# Side-chain changes in a minibinder against a tail fiber assembly protein

The target was a tail fiber assembly protein from Enterobacterales, possibly a single domain of it. Its site consisted mostly of strands and loops bearing aromatic, polar and charged side chains.

Target sequence: MMKYTAVKKPVFADEQQKTINCYVKFEQFSDYVPFTATPEDTEAHSKAIYADCMAKKYGAVGAYVYDSTHDIALAATEKDRRLSRVTAITELWRTQLSLGMLSDADREKLTEWMFYAQALQAINIAENYADIRWPEEPKDVA

The binder had 63 residues, with two helices joined by a long loop.

Starting sequence: MSPAEKIAIMRSLFFNFYSKGYRGGPFPPPDDDDDDDDDDRGEAAFRRRVRILRRLIRELLRQ

This is the structural model for those sequences.
């Protein structure tokens, strides 16, 4: 167990208040250390710090604030993955179209994939990241 | 302090930072620097915490 003498700036790090982010003065270090305390940690000092914070030994614990940055990045990556798949699947058909070699059946398939791509491009990630309804890929394509 | 004790402390802090701190929402700024970063989240906050962790590791290795 690492010994500590002080804790400052505690804030809840999750909505369920099971995690507290703070700065801790451990004896081994000359300055405060960023630390995440939980009540069910294997480390005894983590549990002790959490209990001290909940008892308001270091003042009020700041409220949890949701961080959308991670979810926005995940959504952007998924959109890019789906658009890249459109490019890969339609590559031959797009070449055949430009050469006048595309069959009517394949033209219908290409058209469906282009509508799917348009639906993907219309998604505004920054405003909708919390509830994205991904369009379904065209069925029965190979 | 023995090398084994130093390694144990480094592993504990590193695990805490990457397993819990990075994903667990914002860390408030240090007391002596409360001016320039209103948003203690995202990449800037992560880079600041990494700089702190690097400093602590260097300090521990000198002990």
């Amino acid at each position: 167990m690492m010994k500590y003498t002080a804790v400052k700036k505690p804030v809840f790090a999750d909505e369920q208040q099971k995690t507290i982010n703070c700065y801790v003065k451990f004896e081994q270090f000359s300055d405060y250390v960023p630390f995440t305390a939980t009540p069910e940690d294997t480390e005894a000092h983590s549990k002790a710090i959490y209990a001290d914070c909940m008892a308001k030994k270091y003042g009020a614990v700041g409220a949890y604030v949701y961080d959308s940055t991670h979810d926005i990045a995940l959504a952007a990556t998924e959109k890019d993955r789906r658009l890249s798949r459109v490019t890969a699947i339609t590559e031959l058909w797009r070449t055949q179209l430009s050469l006048g070699m595309l069959s009517d059946a394949d033209r219908e398939k290409l058209t469906e994939w282009m509508f799917y791509a348009q639906a993907l491009q219309a998604i505004n990630i920054a405003e909708n990241y919390a509830d994205i309804r991904w369009p379904e890929e065209p069925k029965d394509v190979a | 302090m023995s090398p084994a004790e130093k390694i144990a402390i480094m592993r504990s802090l590193f695990f805490n930072f990457y397993s819990k701190g990075y994903r667990g929402g914002p860390f408030p700024p240090p007391d002596d620097d409360d001016d320039d970063d209103d948003d203690d989240r995202g990449e800037a906050a992560f880079r600041r915490r990494v700089r702190i962790l690097r400093r602590l590791i260097r300090e521990l290795l000198r002990q």

All structures and changes in binding described here were computed, not measured. Each variant was built from and compared with the baseline, the best design up to that point. Changes always refer to the binder.

## S12Y, N16S, F27S and R41V

Binder Ser12 hydrogen-bonded to target Glu43, while Asn16 and Arg41 bonded to the target backbone at Thr36 and Tyr66, respectively. Binder Phe27 lay against target residues including Tyr23 and Pro34.

Together, the changes seemed to hurt predicted binding. The variant could not be placed reliably, and no single change could be blamed.

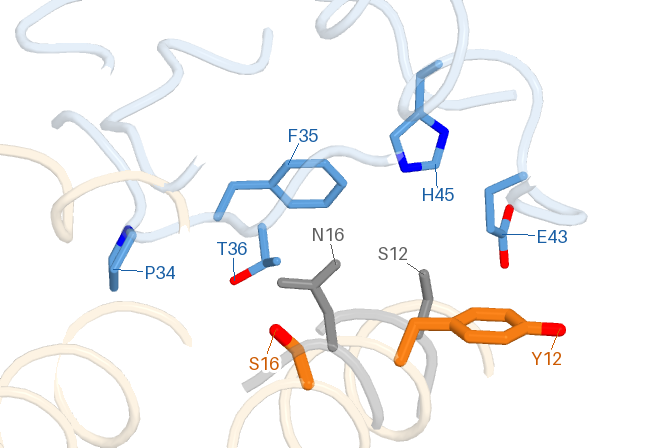
S12Y and N16S overlaid on the baseline pose, with old side chains gray, new ones orange, and target residues, including Thr36 and Glu43, blue. Each close-up shows one of several predicted models, with close polar atoms joined by dashes; the text goes by what most predictions agree on, which may be fewer bonds.

## L13R

Leu13, in the binder's first helix, touched target Met2 and Phe29. With arginine there, predicted affinity diminished. No dependable structure emerged, but a charge probably suited this nonpolar patch poorly.

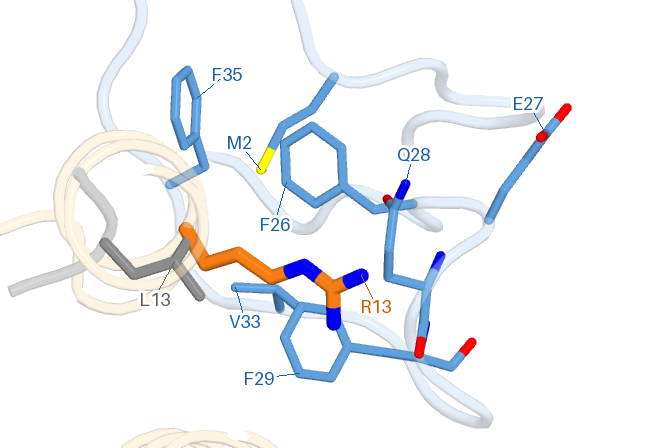
L13R overlaid on the baseline pose near target Met2, Phe26 and Phe29.

## I9Q, N16Q, E59T and L60I

Binder Ile9, Glu59 and Leu60 all met target Phe29. Glu59 also hydrogen-bonded to target Ser30, and binder Asn16 to the target's Thr36 backbone.

What this set did was reduce predicted binding. The geometry was uncertain, although disturbed packing around Phe29 may have contributed.

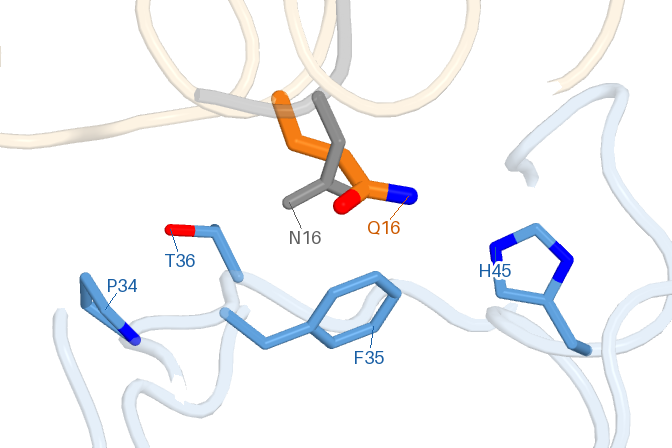
N16Q beside target Phe35 and Thr36.

## L13I

This change swapped binder Leu13, against target Met2 and Phe29, for its isomer. It appeared to hurt modelled binding and left the pose unresolved. Since arginine had also fared worse, the position probably depended on leucine's shape as well as its hydrophobicity.

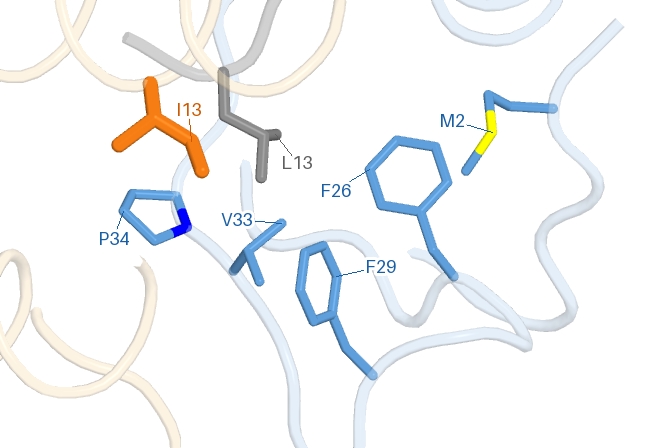
L13I among target Met2, Phe29 and Val33.

## N16F

Asn16, in the binder's first helix, rested against target Phe35 and bonded to the Thr36 backbone. Predicted affinity fell with phenylalanine, and the new contacts were uncertain. A short amide may have fitted that bond best, consistent with the earlier variants containing serine or glutamine.

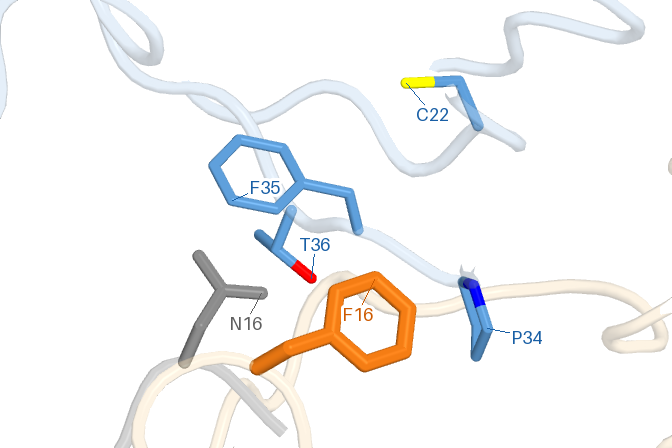
N16F overlaid on the baseline pose near target Pro34, Phe35 and Thr36.

## I9M

Binder Ile9, on the same helix, contacted target Met2 and Phe29. The effect of methionine was to reduce computed binding. No trustworthy pose resulted, but its flexible chain may have packed less firmly than branched isoleucine.

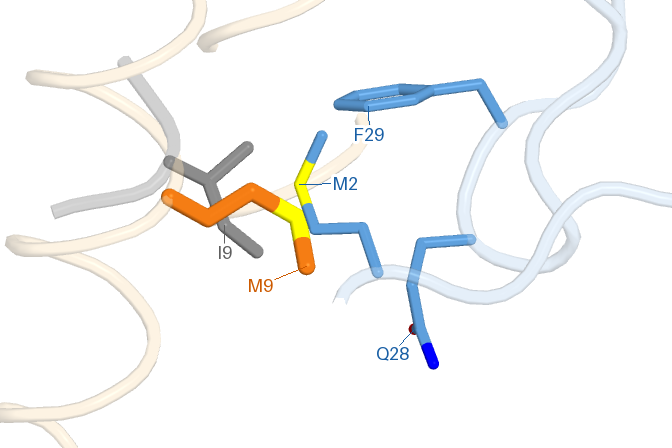
I9M beside target Met2, Gln28 and Phe29.

## L13S and I52V

Binder Leu13 met target Met2 and Phe29, while Ile52, in the second helix, met target Pro34. Shortening both seemed to hurt predicted binding. Lost nonpolar surface was a plausible cause, though no reliable structure supported it.

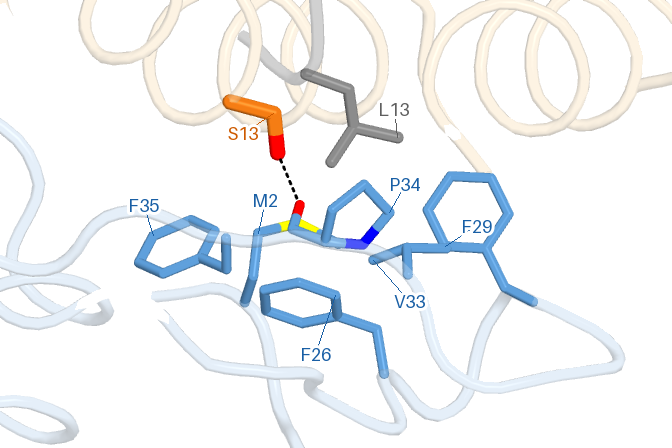
L13S among target Met2, Phe29 and Val33.

## G24T, P28E, D31Y and E59S

In the binder's loop, Gly24 grazed target Ala13, Pro28 lay against target Val11 and Tyr23, and Asp31 formed salt bridges with target Lys8 and Lys9. Binder Glu59 bonded to target Ser30.

Predicted affinity dropped below the baseline's. The arrangement was uncertain; losing proline's rigidity or the charge pairing could have mattered.

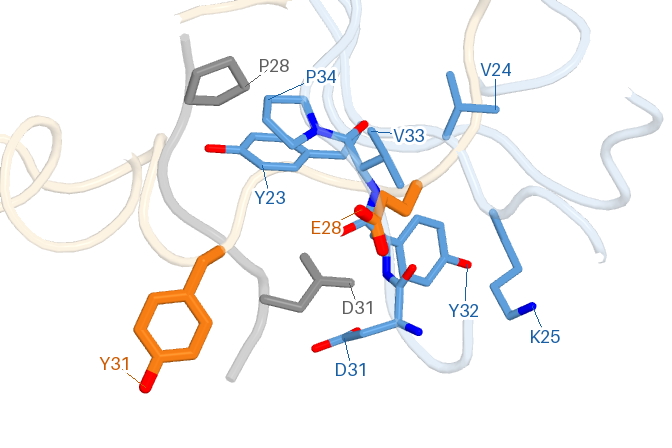
P28E and D31Y overlaid on the baseline pose near target Tyr23, Lys25 and Tyr32.

## K20R, P26L, P30D and L56Q

Binder Lys20 paired with target Asp41, and the Pro26 backbone bonded to target Asn21. Binder Pro30 touched target Tyr23, while Leu56 touched target Phe29 and Val33.

These changes reduced expected binding and gave no clear pose. A polar glutamine beside Phe29 was one possible cause. The starting design remained the baseline.

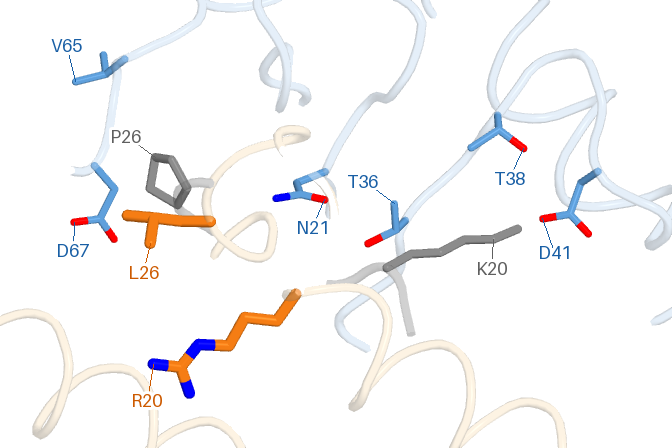
K20R and P26L overlaid on the baseline pose near target Asn21, Thr36 and Asp41.

## P26N and I52R

Binder Pro26 bonded through its backbone to target Asn21, and Ile52 rested on target Pro34. The pair seemed to help predicted binding greatly, and this variant became the baseline.

Asn26 kept the backbone bond and reached target Val65. Arg52 still touched Pro34, adding a salt bridge to target Asp31 and a hydrogen bond to the target's Tyr32 backbone. Elsewhere, binder Asp32 replaced binder Asp31 as the partner of target Lys9, and binder Phe27 lost target Phe35. Arginine probably suited its position because its hydrocarbon stem preserved packing while its tip reached polar groups, but neither change was tested alone.

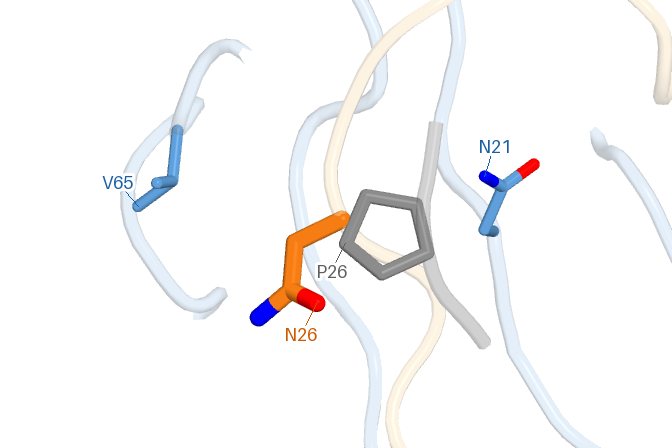
P26N beside target Asn21 and Val65.

## K20Y

Lys20, in the binder's first helix, touched target Thr36 and formed a salt bridge with target Asp41. Modelled affinity diminished with tyrosine. The ring contacted both residues and target Thr38, but this packing apparently did not repay the lost charge pair.

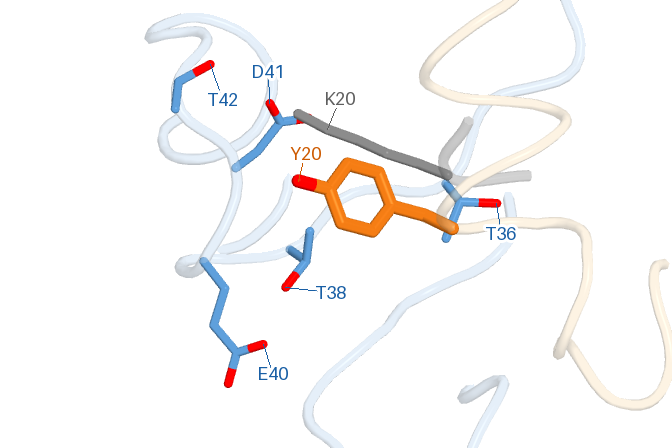
K20Y beside target Thr36, Thr38 and Asp41.

## S12Y, P30D, R49L and V50A

Binder Ser12 bonded to target Glu43, and Pro30 contacted target Lys8 and Tyr23. Binder Arg49 only brushed the target, and Val50 had no steady partner.

The combination left predicted binding about as it was and was not kept. Tyr12 lay against target Met2 and Phe35 and hydrogen-bonded to target Asp41 and His45. Asp30 paired with target Lys8, and Leu49 met target Tyr23. Losses elsewhere, including the bridge from binder Arg52 to target Asp31, may have offset these gains.

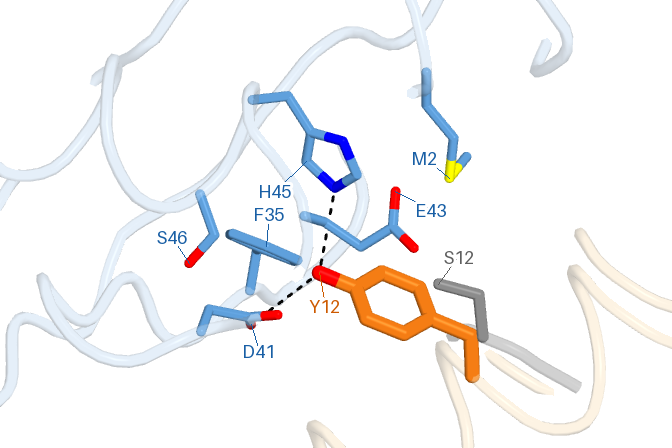
S12Y among target Phe35, Asp41, Glu43 and His45.

## Y22P and G42Y

Tyr22, in the binder's loop, made no lasting contact, and Gly42, in its second helix, skimmed target His70. The changes seemed to hurt predicted binding severely. No reliable pose emerged, and the sparse original contacts did not explain the loss.

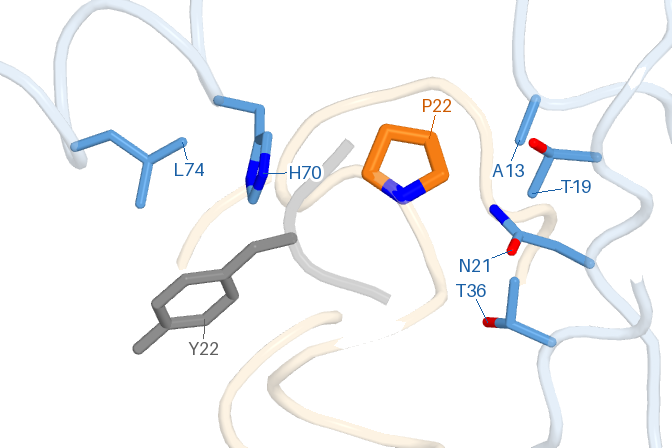
Y22P overlaid on the baseline pose near target Ala13, Asn21 and His70.

## M1F and Y22R

Binder Met1 touched target Gln28, whereas Tyr22 lacked a consistent partner. Computed affinity declined relative to the baseline. Phe1 retained Gln28, and Arg22 bonded to the target backbone at Ala13 and Glu127, so the contacts offered no evident reason.

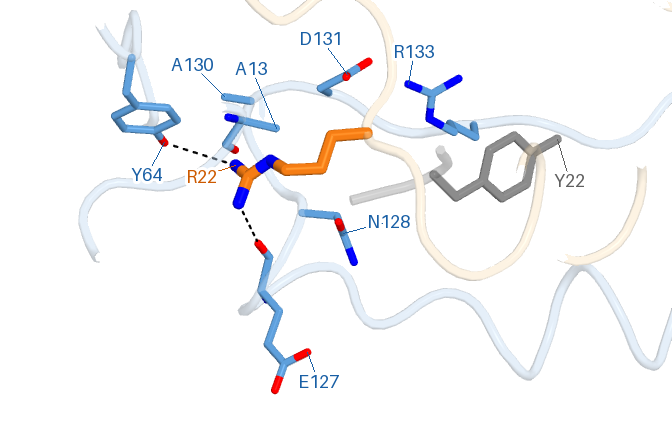
Y22R near target Ala13, Tyr64 and Glu127.

## G21K and R52F

Binder Gly21 lightly touched target Thr36, while Arg52 engaged target Asp31, Tyr32 and Pro34. What these changes did was sharply reduce predicted binding, leaving the complex poorly defined. Phenylalanine could not supply arginine's polar bonds, although replacing a loop glycine might also have strained the backbone.

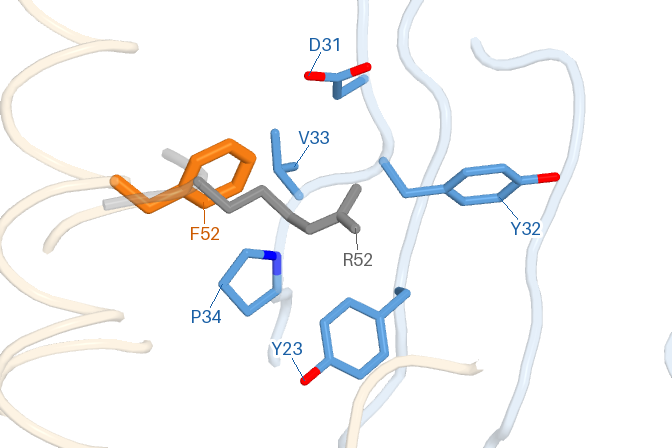
R52F beside target Asp31, Tyr32 and Pro34.

## F27E and L60N

Binder Phe27 sat against target Asn21, Cys22, Tyr23 and Pro34, and binder Leu60 against target Phe29. The changes appeared to hurt modelled binding badly. New contacts could not be assigned, but polar groups probably replaced these hydrophobic anchors poorly.

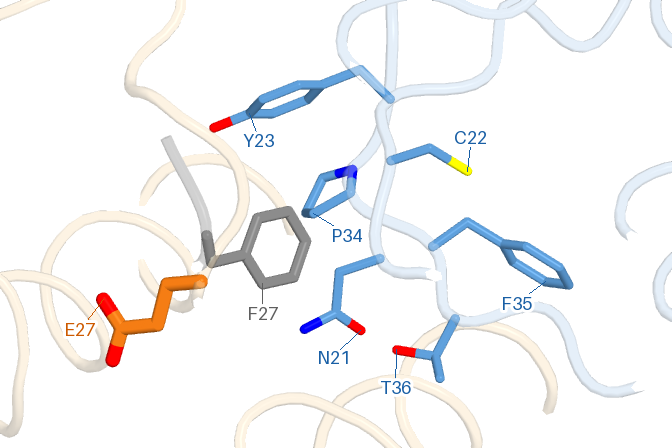
F27E among target Asn21, Cys22, Tyr23 and Pro34.

## Y22P, P30L, G42Y and V50L

Binder Pro30 touched target Tyr23 and bonded through its backbone to target Lys8. Binder Gly42 scarcely reached target His70, and Tyr22 and Val50 had no stable partners.

Predicted affinity improved, and all four changes entered the baseline. Pro22 met target Ala13 and Asn21, Leu30 kept Tyr23, and Tyr42 and Leu50 made no steady contact. Binder Asn26 gained target Ala13, Tyr64 and a bond to the Val65 backbone, while salt bridges to target Lys8 and Lys9 disappeared. Because Y22P and G42Y had fared much worse as a pair, P30L, V50L or both apparently altered or outweighed their effect.

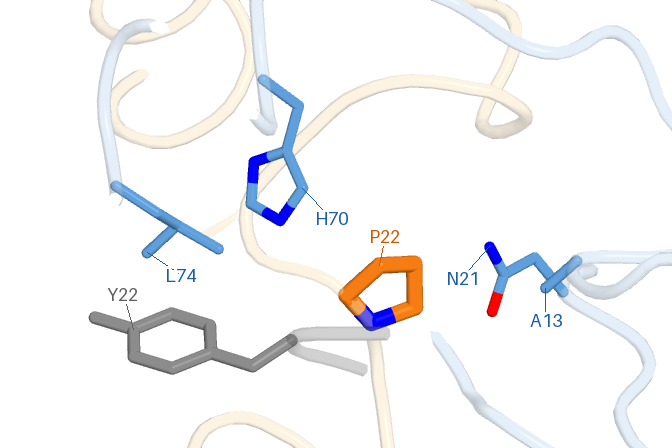
Y22P beside target Ala13 and Asn21.

## R11L

Arg11, in the binder's first helix, had no persistent target contact. Leucine there boosted predicted binding and was carried forward. It made no steady contact either, and binder Asn26 lost its newly gained interactions. The contacts therefore did not explain the improvement, which may have arisen within the binder itself.

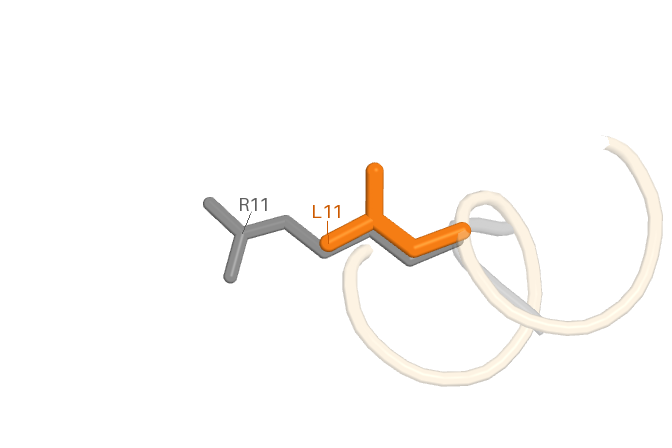
R11L, with no target residue near enough to draw.

## The resulting design

The best design combined R11L, Y22P, P26N, P30L, G42Y, V50L and I52R. It had a confidently modelled interface and was predicted to bind far better than the start.

Final sequence: MSPAEKIAIMLSLFFNFYSKGPRGGNFPPLDDDDDDDDDDRYEAAFRRRLRRLRRLIRELLRQ

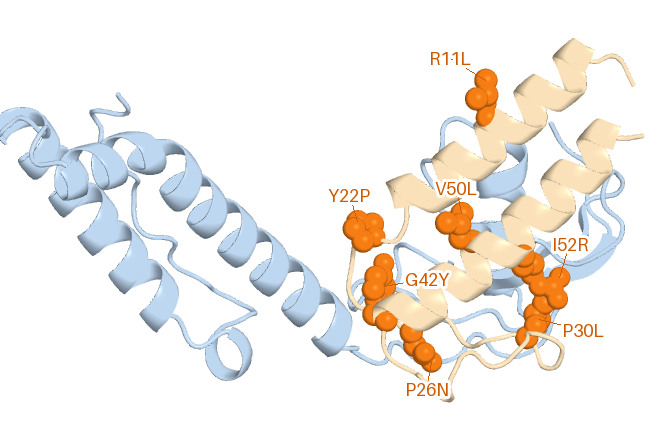
The final complex, with the target pale blue, the binder pale orange and changed side chains as orange spheres.

## What this target wants from a binder

The predictions favored aliphatic side chains at binder positions 9, 13, 56 and 60 around target Phe29, particularly isoleucine at 9 and leucine at 13. Along target Tyr23, they favored a binder loop presenting aromatic Phe27 and nonpolar Pro28 and Leu30, though that evidence came from combined changes.

The favored polar contacts joined binder Asn16 to the target's Thr36 backbone, Lys20 to target Asp41, and Arg52, introduced alongside Asn26, to target Asp31. Away from the interface, leucine was preferred to arginine at binder position 11.

The predictions argued against placing polar groups at the hydrophobic anchors, exchanging the salt-bridging Lys20 or Arg52 for aromatic residues, and assuming that added contacts alone would improve a design.